# A Nanobody Against an ABM Domain from Francisella

The target is an ABM domain-containing protein from Francisella, possibly one domain of a longer chain.

Target sequence: MSEKIIVFVRLDSKNGRNSELYELAKKLIEPINSELGCIHYELGCNKDGTVFEVITFTDENSHKVHMDSKHVQNFLAEIKDLDVEIEIEKFKACT

Starting nanobody, numbered sequentially like the target: QVQLQESGGGLVQPGGSLRLSCAASGSISRIFVWGWYRQDPGKGRELVALILAIGEKRYAGSVKGRFTISRDNAKNTVYLEMSSLKPEDTAVYYCNALVLRPGGIIRDFWGQGTQVTVSS

Computed backbone of the complex, before any changes:
Amino acid sequence: MSEKIIVFVRLDSKNGRNSELYELAKKLIEPINSELGCIHYELGCNKDGTVFEVITFTDENSHKVHMDSKHVQNFLAEIKDLDVEIEIEKFKACT
Amino acid sequence: QVQLQESGGGLVQPGGSLRLSCAASGSISRIFVWGWYRQDPGKGRELVALILAIGEKRYAGSVKGRFTISRDNAKNTVYLEMSSLKPEDTAVYYCNALVLRPGGIIRDFWGQGTQVTVSS
Repeated sequence: MSEKIIVFVRLDSKNGRNSELYELAKKLIEPINSELGCIHYELGCNKDGTVFEVITFTDENSHKVHMDSKHVQNFLAEIKDLDVEIEIEKFKACT
Repeated sequence: QVQLQESGGGLVQPGGSLRLSCAASGSISRIFVWGWYRQDPGKGRELVALILAIGEKRYAGSVKGRFTISRDNAKNTVYLEMSSLKPEDTAVYYCNALVLRPGGIIRDFWGQGTQVTVSS
């Protein structure tokens, strides 16, 4: 395996609609797991309802393809009225 | 910081046309979604149109066929071409963008709004 990219994502609805946000994010499970460059995808939430994703990609280009995918773009459109803040932190695998 | 600045609003007769513009400036890595929203006095803000980074456009049913959203990526600008305007289109129109900032934060930014008034 060359340089895997691990992405941690925190998503939070600032208008208190994290349950709706989580339901929309669940629609991404199947399309993300079907991406050729996706090694692992986990979706979860904490007790406050904040939504978290952990995604491992085969390389940086696979992360770029993910961000440009129709399913991600559709998700970003669907969350427009939920006042969502998304924090993305990207890591290369340590060797 | 990110700033959105609208222009092009005004007073127009029924059946008339207007073109709204909105330019984004500041610390921007990427714009994922542009939007136009509008708000009538005493009502909530409603979606009018979206354009996604991949170019897909979406419209509220009430404006479909009369309004066109477009963008110029080189200028970080979104447009709303409004035609066949009706009195019910009277509202404050807001520009919105879902923006990736340096440091990995994605969030919405809003303009201050521009008034569109359709009356005879």

The structures and rankings below all come from computation; no experiment has tested whether any of these designs binds.

## V33I/A53S

The first candidate carried V33I in CDR1 and A53S in CDR2. It was superior to the starting design by the score and became the working design. V33 had packed on L76 and K80 of a target helix; I33 kept both contacts and added A77. At 53, the backbone hydrogen bond to target Q73 remained, and the serine side chain added another. A slightly larger hydrophobic group and a new hydroxyl both plausibly helped, though the pair was not separated. The binder's L50 lost its packing on K80.

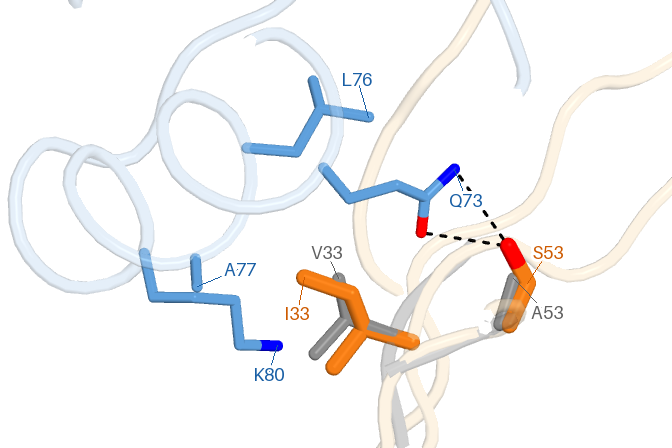
V33I and A53S near target residues Q73, L76, A77 and K80, with old side chains in gray, new ones in orange and target residues in blue. Dashes in these pictures mark polar contacts in a single prediction; a bond that most other predictions lack is treated as absent in the text.

## I33Q/L52W

This candidate changed I33 to glutamine in CDR1 and L52 to tryptophan in CDR2. The calculation strongly disfavored it, and the working design stood. I33 had packed on target L76, A77 and K80, and L52 on Q73. Neither new side chain was placed reliably in the model, so its contacts cannot explain the drop. One likely factor is that polar glutamine suits the greasy surface of L76 and A77 less well than isoleucine does.

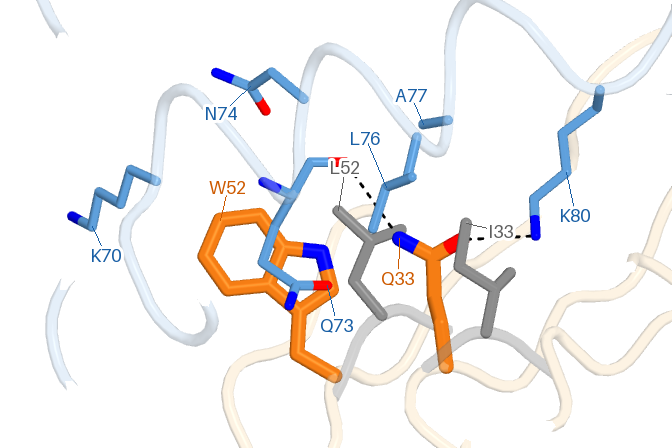
I33Q and L52W near target residues K70, Q73, N74, L76, A77 and K80.

## G104P/I105R

Two neighbors in CDR3 changed here, G104 to proline and I105 to arginine. The candidate ranked far worse, so neither edit was kept. On paper the contacts looked richer: P104 kept the backbone-to-backbone hydrogen bond with target I88 and also packed on it, while R105 still lay against E85 and E87 and formed salt bridges with both. The contacts therefore do not explain the result. Proline's rigidity may have carried a cost that a contact list does not show.

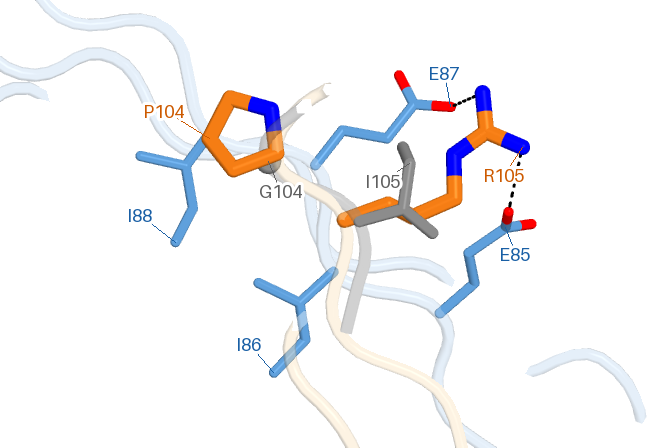
G104P and I105R near target residues E85, I86, E87 and I88.

## N96F/I106V

In CDR3, N96 became phenylalanine and I106 became valine. By the score this candidate was far inferior, and the working design was unchanged. N96 had made a hydrogen bond to target K80. I106 had packed on I86 and I88, two strand residues, and shared a backbone-to-backbone hydrogen bond with I86. Both replacements were modelled too uncertainly to compare contacts. Phenylalanine cannot make the side-chain hydrogen bonds that asparagine can, which may be part of the reason.

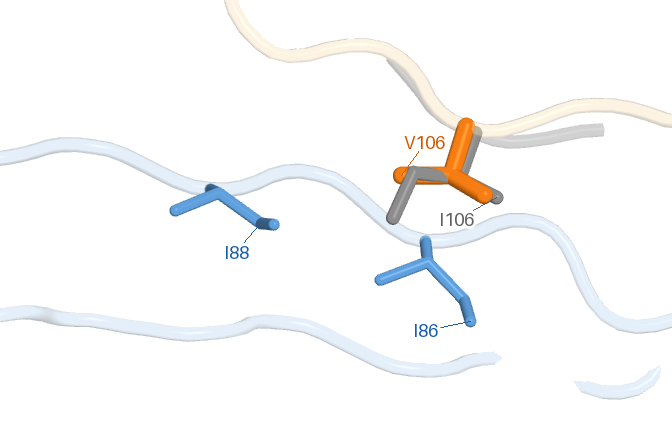
I106V near target residues I86 and I88.

## S53A/R58N

Both edits fell in CDR2: S53 went back to the alanine of the starting design, and R58 became asparagine. The candidate ranked far worse and was set aside. A53 kept its backbone hydrogen bond to target Q73 but lost the one its side chain had made. R58 had formed a hydrogen bond to N74, whereas the shorter N58 had no lasting contact with the target. Two polar contacts with the helix were thus lost together, a plausible cause that cannot be divided between the edits.

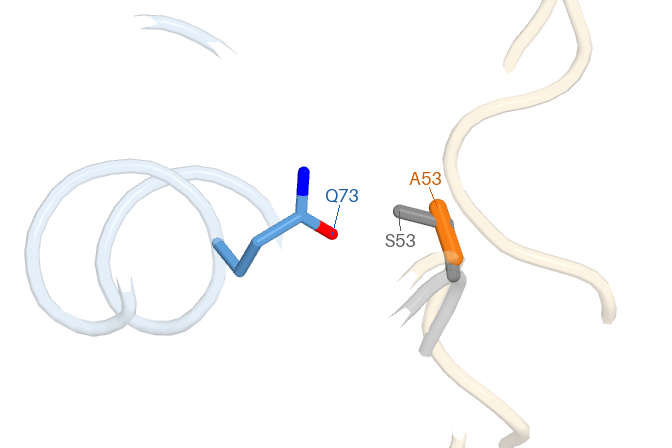
S53A near target residue Q73.

## I33Y/I105N

I33 in CDR1 became tyrosine and I105 in CDR3 became asparagine. This pair was heavily disfavored by the calculation, and the working design stayed in place. Y33 still packed on target L76 and K80 and gained a hydrogen bond to K80, but it no longer touched A77. N105 kept E87, now with a hydrogen bond, and lost E85. Elsewhere, the binder's R30 and Y37 each gained a contact. Since new hydrogen bonds did not rescue the score, the lost hydrophobic packing may have mattered more.

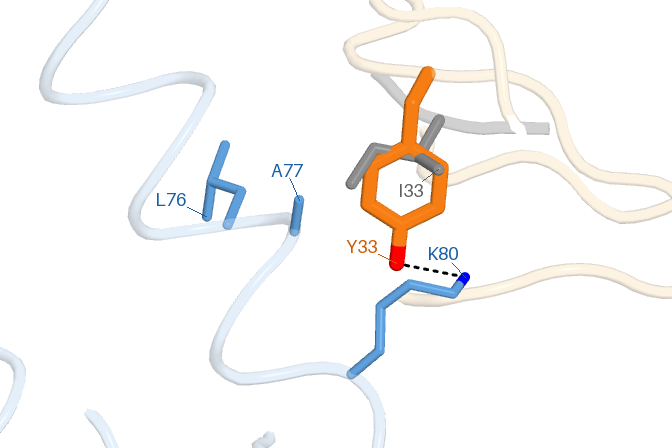
I33Y near target residues L76, A77 and K80.

## F32W/I106T

The next candidate paired F32W in CDR1 with I106T in CDR3. It ranked worse, though not drastically, and was not adopted. W32 packed on target M67 and L76 just as F32 had. T106 kept the backbone hydrogen bond with I86 and its packing there, but lost contact with I88. Threonine is more polar than isoleucine, so a weaker hydrophobic contact with the strand is a reasonable explanation, with some doubt left by the tryptophan.

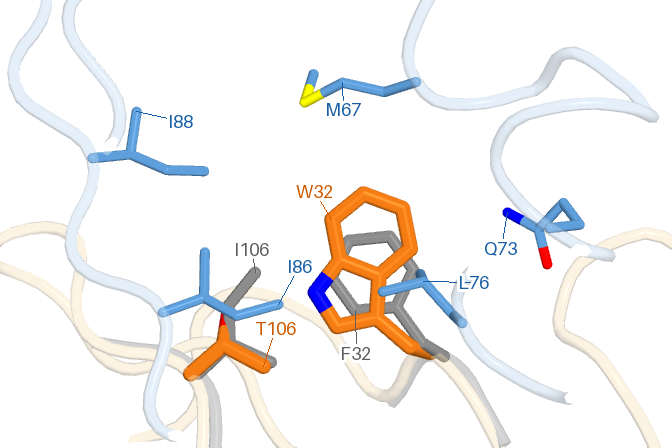
F32W and I106T near target residues M67, Q73, L76, I86 and I88.

## R30N/L98H

R30 in CDR1 was exchanged for asparagine and L98 in CDR3 for histidine. The result was far inferior by the score, leaving the working design as it was. R30 had formed a salt bridge with target D68, and L98 had packed on L76. The model settled on no dependable position for either new side chain. Asparagine has no charge to offer D68, so the loss of that attraction is one likely contributor.

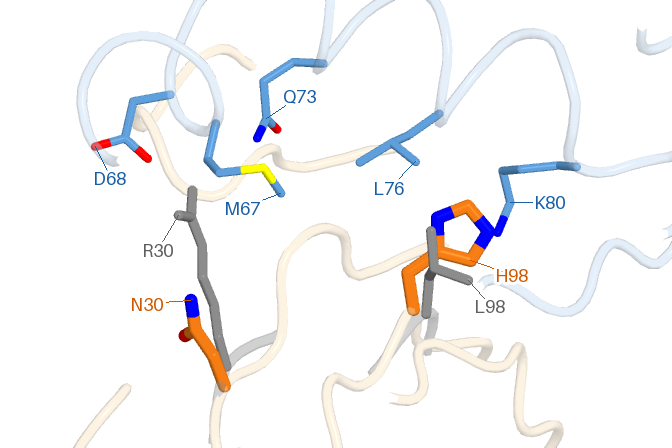
R30N and L98H near target residues M67, D68, Q73, L76 and K80.

## L52R/I54Y/I106R

Three hydrophobic residues changed at once: L52 to arginine and I54 to tyrosine in CDR2, and I106 to arginine in CDR3. The calculation placed this candidate far below the working design, which was retained. L52 had packed on target Q73, I54 on D68, K70 and Q73, and I106 on I86 and I88. None of the replacements was positioned with any certainty. A charged arginine is probably a poor substitute beside two isoleucines, but the three effects cannot be separated.

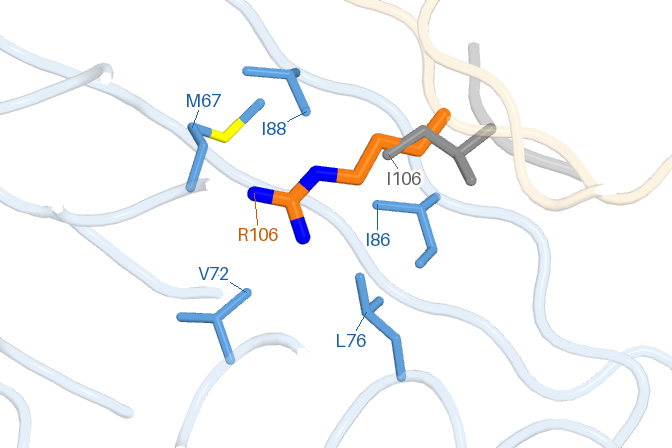
I106R near target residues M67, V72, L76, I86 and I88.

## F32Y/D108E

F32 in CDR1 became tyrosine, and D108 in CDR3 became glutamate, one carbon longer. The candidate ranked level with the working design, so nothing was carried forward. Y32 kept the packing on target M67 and L76. E108 kept the salt bridge with K80 and packed on it too, but lay close to D83, another acid. The binder's L50 and R107 also picked up contacts, with K80 and E85. Both edits preserved the character of the original side chains, which fits the unchanged ranking.

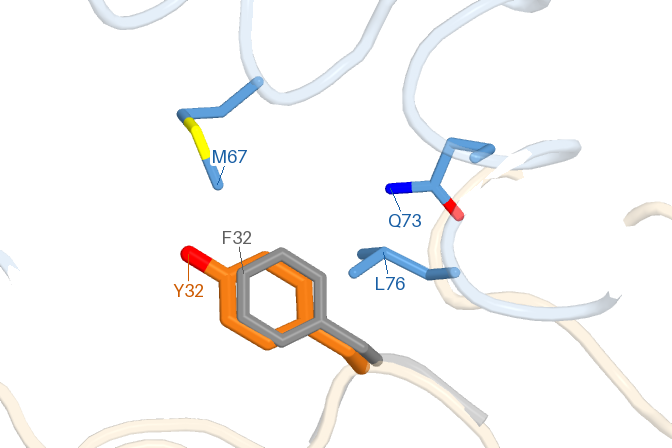
F32Y near target residues M67, Q73 and L76.

## V99A/P102R

This candidate altered two CDR3 residues with no steady target contact, V99 to alanine and P102 to arginine. It was inferior by the score, and the working design did not change. Neither new residue touched the target either. The one recorded difference was at the binder's I105, which lost its packing on E87. The edits may have shifted the loop indirectly, but the contacts do not settle the matter.

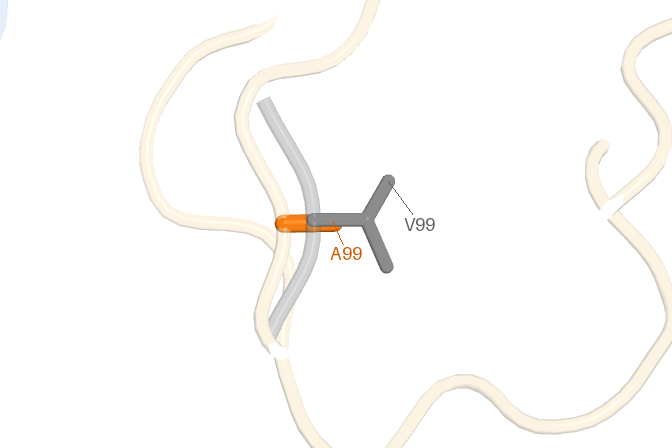
V99A, with no target residue close enough to be drawn.

## I54Y/I106W

Here two isoleucines gave way to aromatic residues, I54 to tyrosine in CDR2 and I106 to tryptophan in CDR3. The candidate ranked far worse and was dropped. I54 had packed on target D68, K70 and Q73, and I106 on I86 and I88. The new side chains had no trustworthy placement, so there are no contacts to compare. Both are much bulkier than isoleucine, and size is a plausible problem at either position.

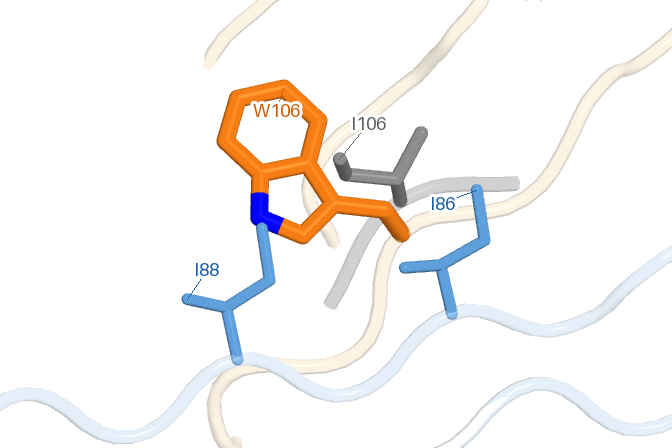
I106W near target residues I86 and I88.

## R58Y/I106L

R58 in CDR2 became tyrosine and I106 in CDR3 became leucine. Despite the mild look of the second edit, the calculation strongly disfavored the pair, and the working design held. Y58 kept a hydrogen bond to target N74. L106 kept the backbone hydrogen bond with I86 and its packing there, gained L76 and lost I88. Losing I88 may have hurt, but these modest changes do not account for so large a drop.

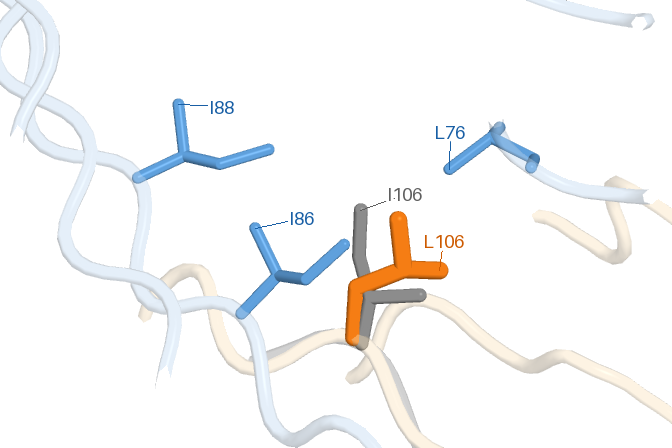
I106L near target residues L76, I86 and I88.

## R101L/D108Q

Both edits were in CDR3: R101 became leucine and D108 became glutamine. The candidate was favored by the calculation and became the new working design. Residue 101 touched nothing on the target before or after. D108 had formed a salt bridge with K80; Q108 replaced it with side-chain hydrogen bonds to both the backbone and the side chain of K80. Glutamine also removes a negative charge from the neighborhood of target D83, a likely benefit. The binder's R107 gained a salt bridge with E85, and L50 regained K80.

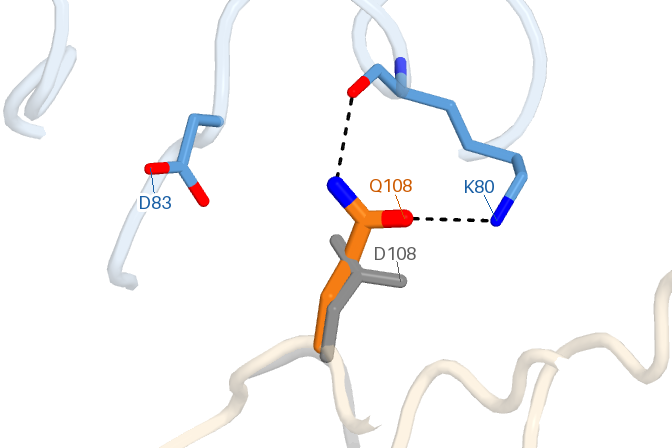
D108Q near target residues K80 and D83.

## F32Y/R58Q/L98D

This candidate combined F32Y in CDR1, R58Q in CDR2 and L98D in CDR3. It ranked better, and all three edits entered the working design. Y32 again packed on target M67 and L76. Q58 gave up the hydrogen bond to N74 for slight contact with N74 and A77. D98 exchanged packing on L76 for a salt bridge with K80, and this pairing of opposite charges is the likeliest source of the gain, though no candidate isolated it. The binder's I54 and E56 gained contacts with Q73 and K70, while I106 lost its packing on I86.

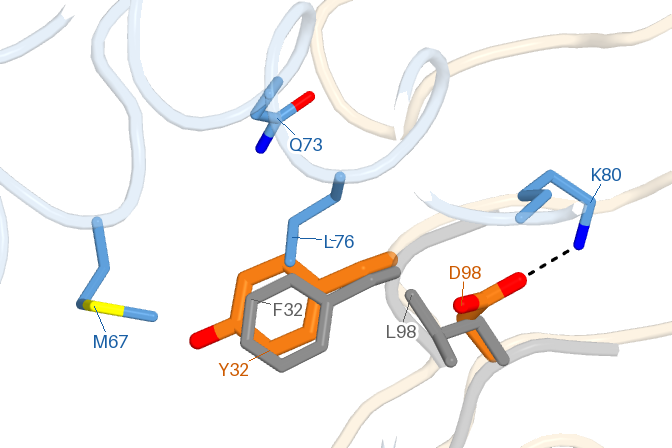
F32Y and L98D near target residues M67, Q73, L76 and K80.

## L52R/I54H/D98N

L52 became arginine and I54 histidine in CDR2, while D98 became asparagine in CDR3. By the score the candidate was far inferior, and the working design remained. R52 still packed on target Q73 and added a hydrogen bond to N74. H54, however, kept only a faint contact with D68, and the backbone hydrogen bonds from 53 and 54 to Q73 disappeared. N98 held K80 by a hydrogen bond in place of the salt bridge. The weakened hold on the helix probably outweighed the gains.

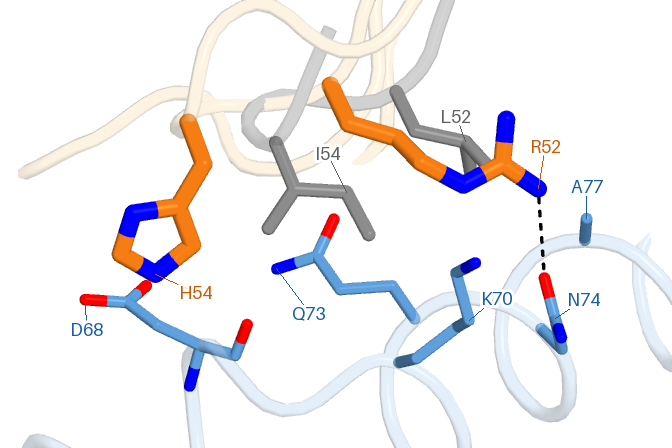
L52R, I54H and D98N were tried together; L52R and I54H are shown near target residues D68, K70, Q73, N74 and A77.

## The best design

The overall best was the F32Y/R58Q/L98D candidate, which also carried V33I, A53S, R101L and D108Q. It ranked far better than the starting design, with a confidently predicted interface.

Best design: QVQLQESGGGLVQPGGSLRLSCAASGSISRIYIWGWYRQDPGKGRELVALILSIGEKQYAGSVKGRFTISRDNAKNTVYLEMSSLKPEDTAVYYCNADVLLPGGIIRQFWGQGTQVTVSS

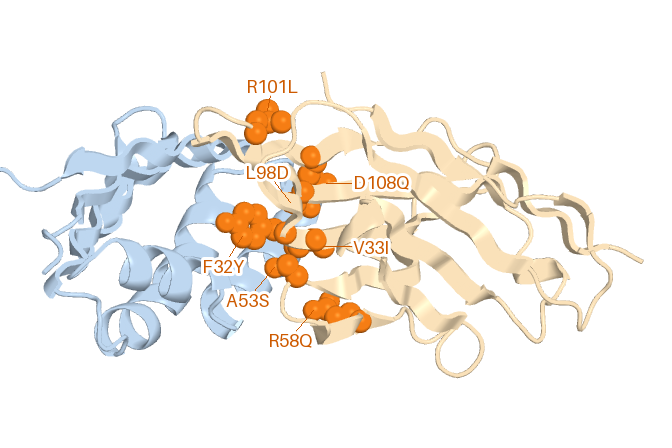
The whole complex, with the target in pale blue, the binder in pale orange and the side chains that differ from the start as orange spheres.

## What this target wants from a binder

The modelled interface has two parts: a target helix running from M67 to K80, and a strand from V84 to I88.

Against the helix, the predictions favor an aliphatic side chain at 33, where isoleucine did well and glutamine and tyrosine appeared only in losing pairs. Position 32 suits an aromatic ring, and tyrosine was accepted there. Leucine at 52 and isoleucine at 54 are best left alone, since every candidate that replaced either one fell far behind. Serine at 53 and arginine at 30 offer polar or charged partners for Q73 and D68.

K80 is the hub. An acid at 98 and a glutamine at 108 served it well, with N96 adding a hydrogen bond. Near D83, an uncharged polar group looks safer than another acid.

Along the strand, I106 is the position to protect: valine, threonine, leucine, arginine and tryptophan all came with losses, though always beside other edits. I105 is similar on thinner evidence, and G104 was tested only once. Position 58 is less clear, because glutamine there accompanied a gain while asparagine and tyrosine accompanied losses.

The predictions therefore favor matching charge around K80 and keeping compact hydrophobic residues where they already pack. They advise against bulk or charge at 106, and against judging an edit by its number of contacts alone.